User: The target is dihydrofolate reductase from Pseudomonadota.

Target sequence: MTRLALIAAVARNGIIGVANRLPWHLPEDMKFFRETTRGQPVIMGRKTWESLPDTFRPLPGRHNIVVSRNPDFRAAGATLVTSLPGALTAAGDADTAYLIGGAELYRQALPLADRLVLTEIDRD

Starting binder sequence: MDAVDLFLEAHLRHLPPDVFEEARREYKRIAAAAGVGVAIGLIMRAAGKEPEFEVRRLDEGEEILTFDEAVERYRKAKNQ

The two are predicted to dock like this:
């Protein structure tokens, strides 16, 4: 059964999913992110998908799964699902699927998560 | 969205309201003293879970700690 892991940044003030700390904006964070998720599915919401730079949309070498309640949403190169349970089904045989944002999906995923990878950011 | 509140709601929502609010204060105090990752992990353990858990800290250069390592540092700082 595929495990669900959450990757997130948390600020010193406790806010999770700090927008300016997305890994594709900083080389060292991208390296950590790439190593951590290597070869495994990544699950994200529509807004997170739209935040990916063109050169990383879809994220290379990984099964990209996008959750959107709009069944007509289009994400070239990604598997589209309408729910977090649907995303876990789409992850199939993988050892671990990584949820990379956003906030609403984190909220839904917490009761289900098997692994947490948290970056603590030293700023307010 | 506050991570401590999020994990409390996910894992300890069954507590009576006055107990829940006291837990909320205590875990926020722990987060301030030991980091959000320690507080979250302790919430999960209070709910009977043992998460596989890594905390990446950037305030002393990049450092990756297991949950147990992060808790041990907090305990040592509190005791000494």
């Amino acid at each position: 059964m595929t495990r669900l892991a959450l990757i997130a940044a948390v600020a010193r003030n406790g806010i999770i999913g700090v927008a300016n700390r997305l890994p594709w904006h900083l080389p060292e964070d991208m390296k950590f992110f790439r190593e951590t998720t290597r070869g495994q599915p990544v699950i994200m919401g529509r807004k997170t998908w739209e935040s990916l730079p063109d050169t990383f949309r879809p994220l290379p070498g990984r099964h990209n799964i996008v959750v959107s309640r709009n069944p007509d949403f289009r994400a070239a190169g990604a598997t589209l699902v309408t729910s977090l349970p649907g995303a876990l089904t789409a992850a199939g045989d993988a050892d671990t699927a990584y949820l990379i944002g956003g906030a609403e999906l984190y909220r839904q995923a917490l009761p289900l998560a098997d692994r947490l990878v948290l970056t603590e950011i030293d700023r307010d | 969205m506050d991570a401590v509140d999020l994990f409390l709601e996910a894992h300890l929502r069954h507590l009576p309201p006055d107990v829940f609010e006291e837990a909320r204060r205590e875990y926020k105090r722990i987060a301030a003293a030991a980091g959000v990752g320690v507080a979250i992990g302790l919430i999960m353990r209070a709910a009977g879970k043992e998460p596989e858990f890594e905390v990446r800290r950037l305030d002393e250069g990049e450092e990756i700690l297991t949950f147990d390592e992060a808790v041990e540092r907090y305990r040592k700082a509190k005791n000494q």

Expert: Every structure and outcome here is a computed prediction, not a measurement.

User: In round one, is the binder change F7D predicted to strengthen binding?

Expert: No, predicted binding gets weaker. F7, in the binder's first helix, rests against target L110 and L116. With aspartate, no reliable pose emerges, probably because a charge suits this hydrophobic patch poorly.

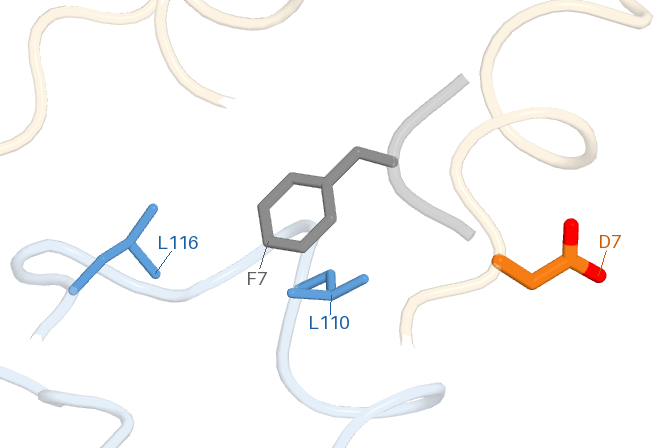
F7D, overlaid on the earlier pose, by target L110 and L116, with the old side chain gray, the new orange and target residues blue. Here and below, any dashes link polar atoms that lie close in one sampled model; only those that persist from model to model count as bonds in the text.

User: Up, down or flat: how do E54R and R56Y together affect predicted binding?

Expert: Flat. These positions in the binder's first strand lose their salt bridges to target R115 and D29, and backbone bonds to L116 and L118. R54 now meets target F32, while Y56 holds T119 and E120, which may compensate.

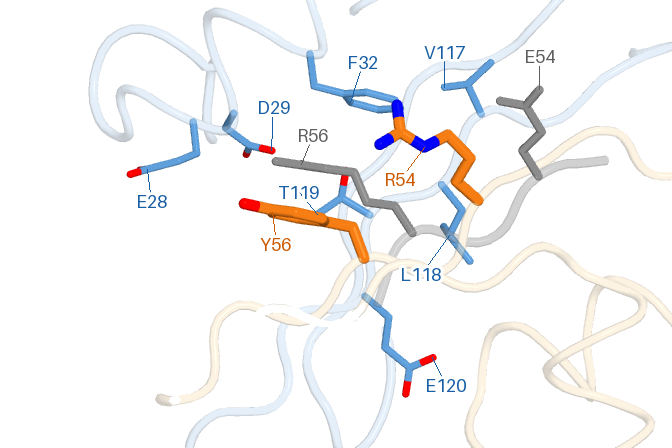
E54R and R56Y near target D29, F32, T119 and E120.

User: Which way does V55E move predicted binding?

Expert: Downward. V55, on the same strand, lies against target E120. The variant has no dependable pose, plausibly because the glutamates repel each other.

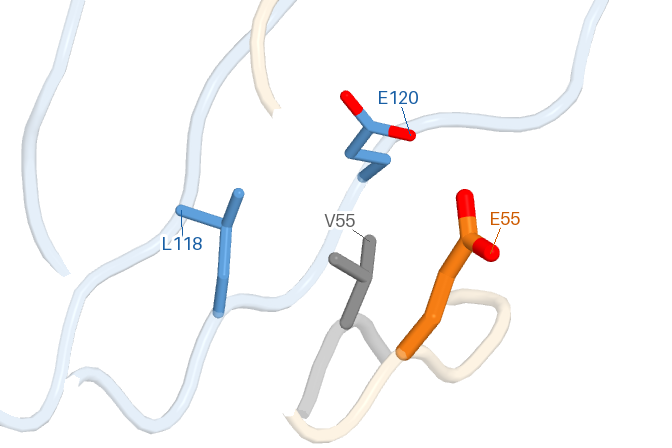
V55E beside target L118 and E120.

User: Is P51R expected to strengthen binding?

Expert: No, it is predicted to stay about the same. This loop proline only grazes target D114, and arginine finds no lasting partner.

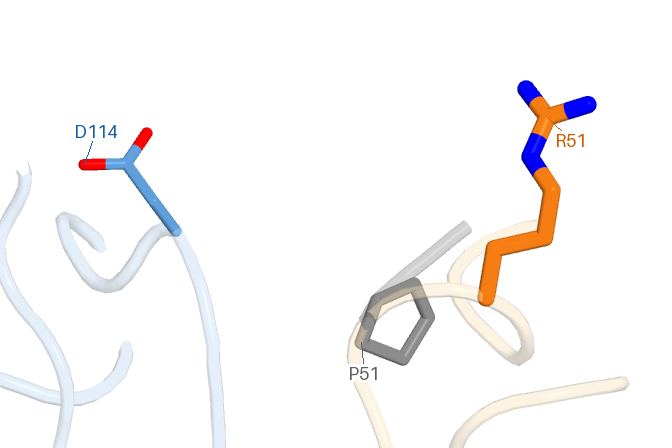
P51R near target D114.

User: Up, down or flat for D2N with E52Q?

Expert: Flat, as predicted by the model. N2 hydrogen-bonds to the backbone of target N13, which D2 only brushes. Neutral Q52 loses the salt bridge to target R3 but keeps its backbone bond to L116. Gain and loss may cancel.

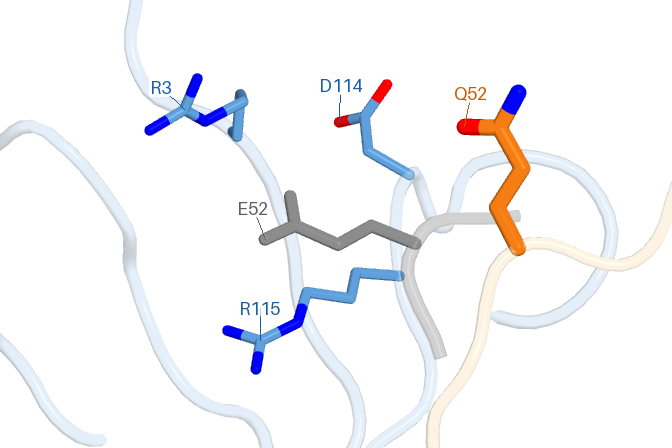
E52Q near target R3, D114 and R115.

User: In which direction does E54I shift predicted binding?

Expert: Upward, so this variant becomes the reference. Isoleucine gives up the salt bridge to target R115 but keeps the backbone bonds to L116 and L118. Its branched side chain favors strand geometry, which may steady that pairing.

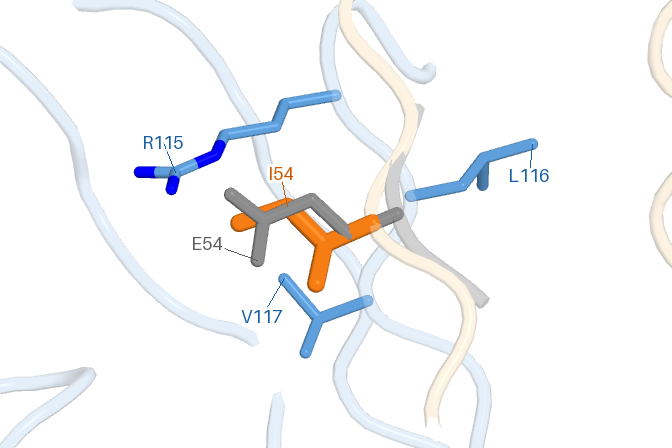
E54I alongside target R115, L116 and V117.

User: Does F7L strengthen predicted binding?

Expert: No, it is expected to stay similar. Leucine keeps the contact with target L110 and loses L116, suggesting that a smaller hydrophobic residue suffices.

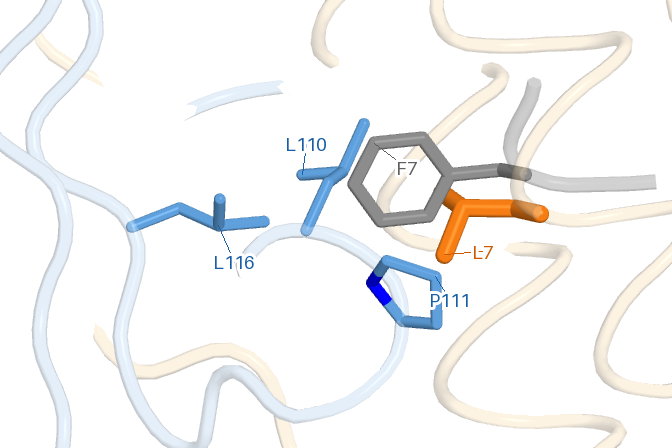
F7L by target L110, P111 and L116.

User: Is predicted binding up, down or flat with H11F?

Expert: Flat. Further along the first helix, phenylalanine leans on target L110, which histidine only skims. However, binder A10 and K49 lose touch with target P111, perhaps offsetting the gain.

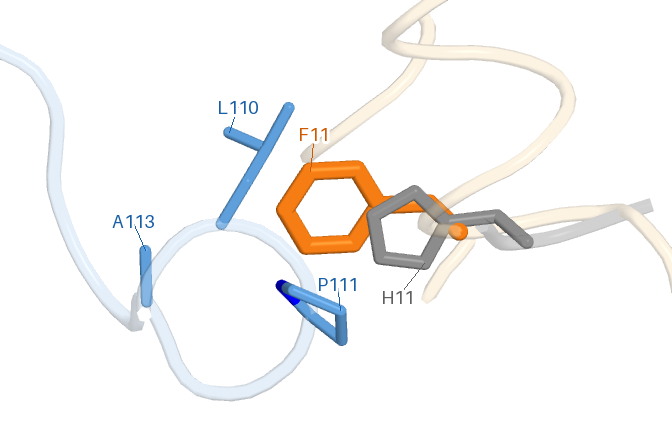
H11F near target L110, P111 and A113.

User: Which direction does predicted binding take with L58S?

Expert: Neither. L58, in the loop after the first strand, touches target T119, whereas serine has no stable contact. Binder I54 also loses its backbone bonds to the target, though new contacts with A113, V117 and F32 may compensate.

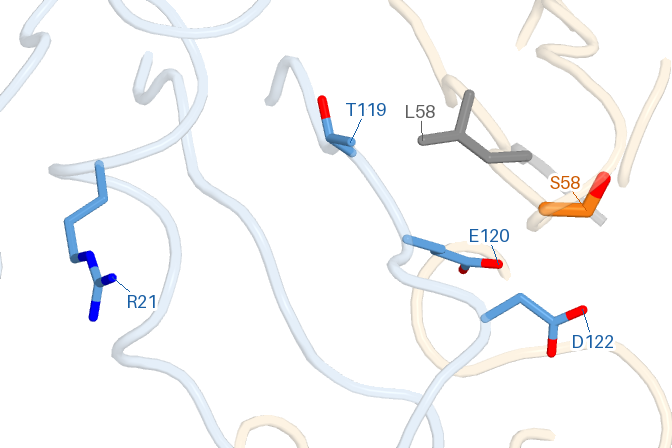
L58S near target T119, E120 and D122.

User: Do M1E and R57Y together strengthen predicted binding?

Expert: No, the prediction is about the same. E1 trades methionine's side-chain contact with target I16 for a salt bridge to R107. Y57 swaps arginine's salt bridge to target E120 for a backbone bond, so the changes may balance.

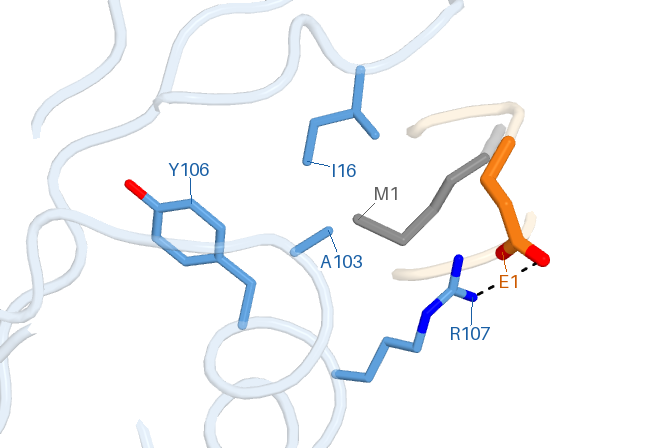
M1E among target I16, A103 and R107.

User: Up, down or flat for F7I?

Expert: The prediction is flat. Like leucine, isoleucine reaches target L110 but not L116. Hydrophobic character seems to matter more here than an aromatic ring.

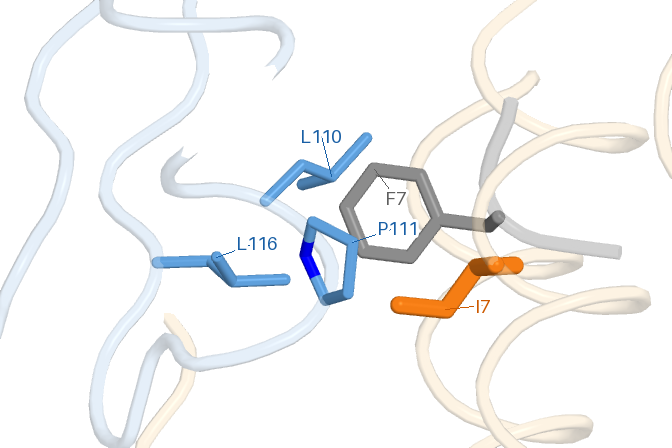
F7I by target L110, P111 and L116.

User: Which way does E62D send predicted binding?

Expert: Neither way. In the binder's second strand, glutamate grazes target F32 and the shorter aspartate grazes E28, so the position appears peripheral.

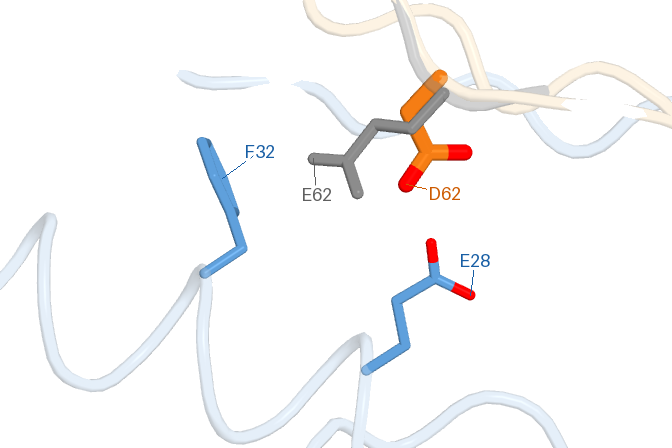
E62D near target E28 and F32.

User: Is L58A predicted to strengthen binding?

Expert: No, expected binding holds about level. Alanine loses target T119 and only brushes R21 and E120. As with serine, leucine's bulk seems dispensable.

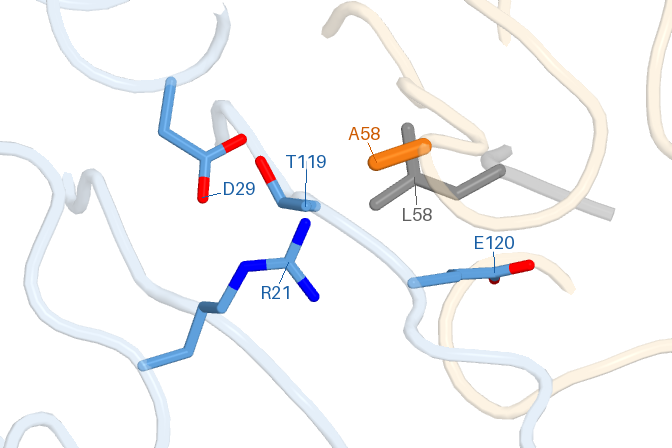
L58A near target R21, T119 and E120.

User: Does L6Q leave predicted binding up, down or flat?

Expert: Flat. Glutamine lies against target L110 just as leucine does, so this helix position appears to tolerate a long polar side chain.

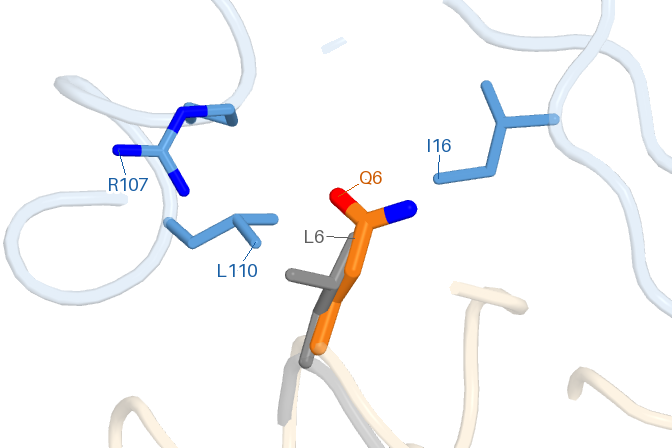
L6Q among target I16, R107 and L110.

User: What is the predicted direction for I40V with I54P?

Expert: Downward. In the reference, I40 in the third helix touches target L118, and I54 bonds to the backbone of L116 and L118. The variant finds no convincing pose. Proline lacks the amide hydrogen for strand pairing and is the likelier cause, though neither change is tested alone.

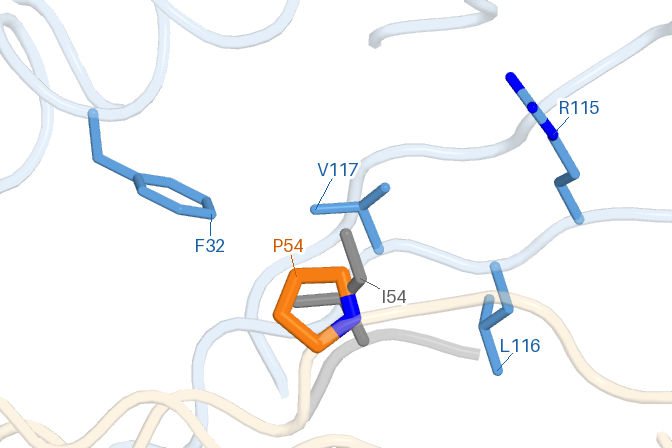
I54P alongside target R115, L116 and V117.

User: Do F53M and L58P together strengthen predicted binding?

Expert: Yes, predicted binding is far stronger, and this variant becomes the reference. M53 keeps phenylalanine's contact with target L116, and P58 keeps leucine's with T119. Binder D59 gains a hydrogen bond to the backbone of target D122 and escapes their like-charge encounter. Proline may stiffen the loop favorably, but this round cannot separate the changes.

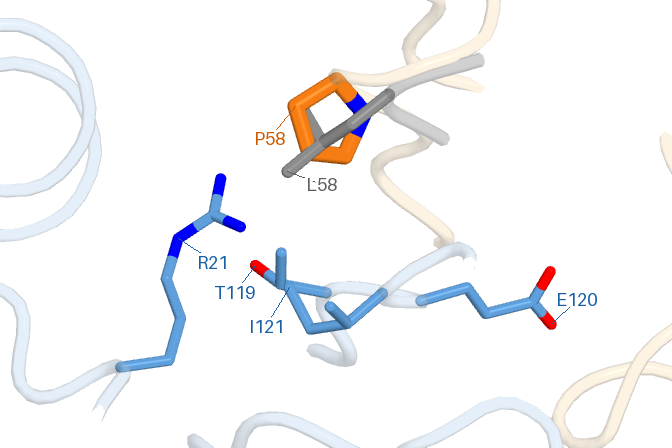
L58P near target T119, E120 and I121.

User: Up, down or flat for E52A with I54E?

Expert: Predicted binding goes down. A52 loses the salt bridges to target R3 and R115. E54 forms its own with R115 but loses isoleucine's contact with V117. The backbone bonds persist, so the cost probably lies in the side chains, and either change could contribute.

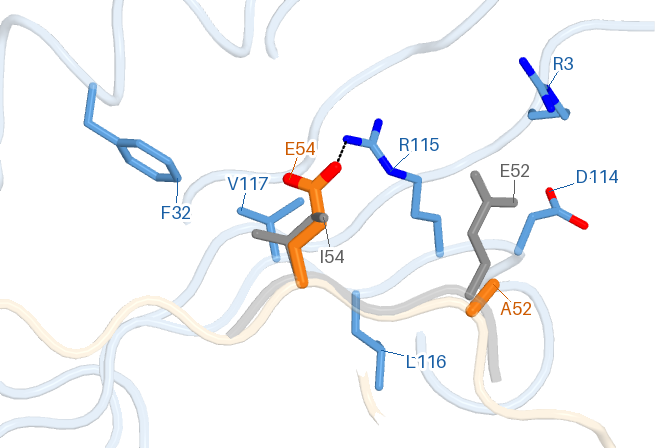
E52A and I54E near target R3, R115 and V117.

User: In which direction does V38T move predicted binding?

Expert: Downward. Both residues, in the third helix, only skim target E120, so direct contacts don't explain it. Elsewhere, binder A10 and I40 lose target L110 and L118, and the charges of binder D59 and target D122 draw close again, hinting at a subtle shift in fit.

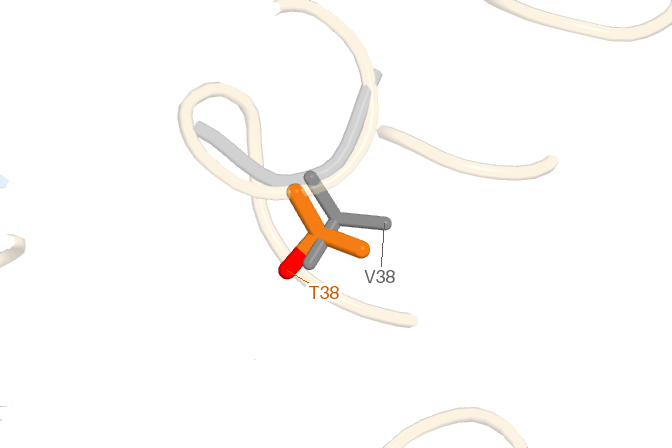
V38T, with no target residue close enough to draw.

User: Is P58L expected to strengthen binding?

Expert: No, predicted binding weakens. Leucine still touches target T119, but binder D59 loses its hydrogen bond to D122 and their like charges approach again. Since M53 remains, this isolates a contribution from proline, probably through loop shape.

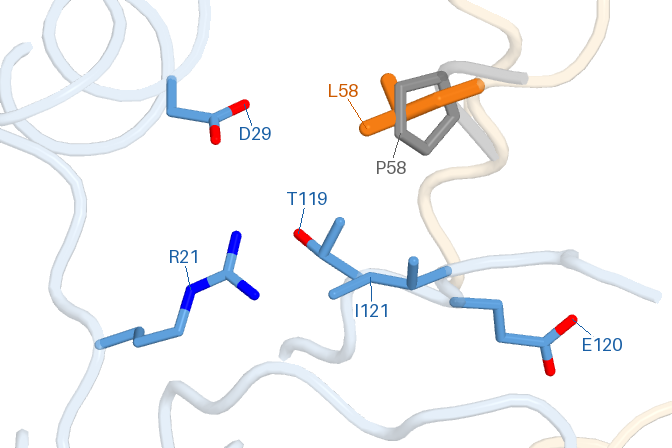
P58L near target T119, E120 and I121.

User: Which design comes out best, and what does this target want?

Expert: The best carries F53M, E54I and L58P, with a confidently modelled interface and far stronger predicted binding than the start.

Final binder sequence: MDAVDLFLEAHLRHLPPDVFEEARREYKRIAAAAGVGVAIGLIMRAAGKEPEMIVRRPDEGEEILTFDEAVERYRKAKNQ

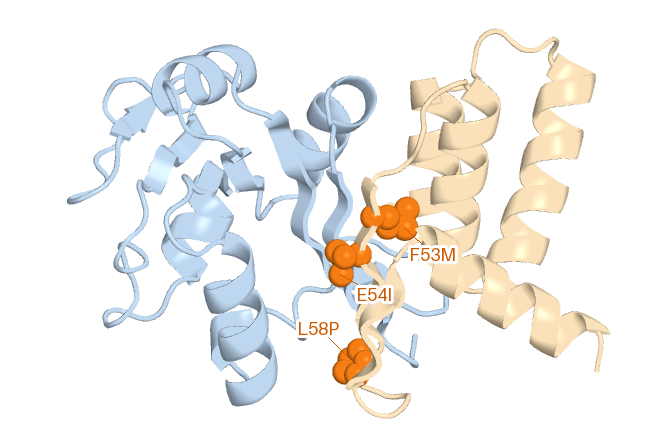
The final complex, with the target pale blue, the binder pale orange and side chains that differ from the start as orange spheres.

The predictions favor a binder strand, positions 52 to 57, paired with target L116, L118 and E120. Isoleucine suits position 54 better than glutamate, and methionine at 53 covers target L116. Binder E52, R56 and R57 form salt bridges to target R3 and R115, D29, and E120, respectively, though each can be replaced in some paired change at no clear cost.

After the strand, they favor proline at 58, with binder D59 bonding to the backbone of target D122. In the first helix, position 7 needs a hydrophobic side chain against target L110, whether phenylalanine, leucine or isoleucine. In the third, they favor keeping V38, while I40 meets target L116 and L118.

They disfavor acidic residues at 7 and 55, threonine at 38, the pairing of A52 with E54, and probably proline at 54, within the paired strand.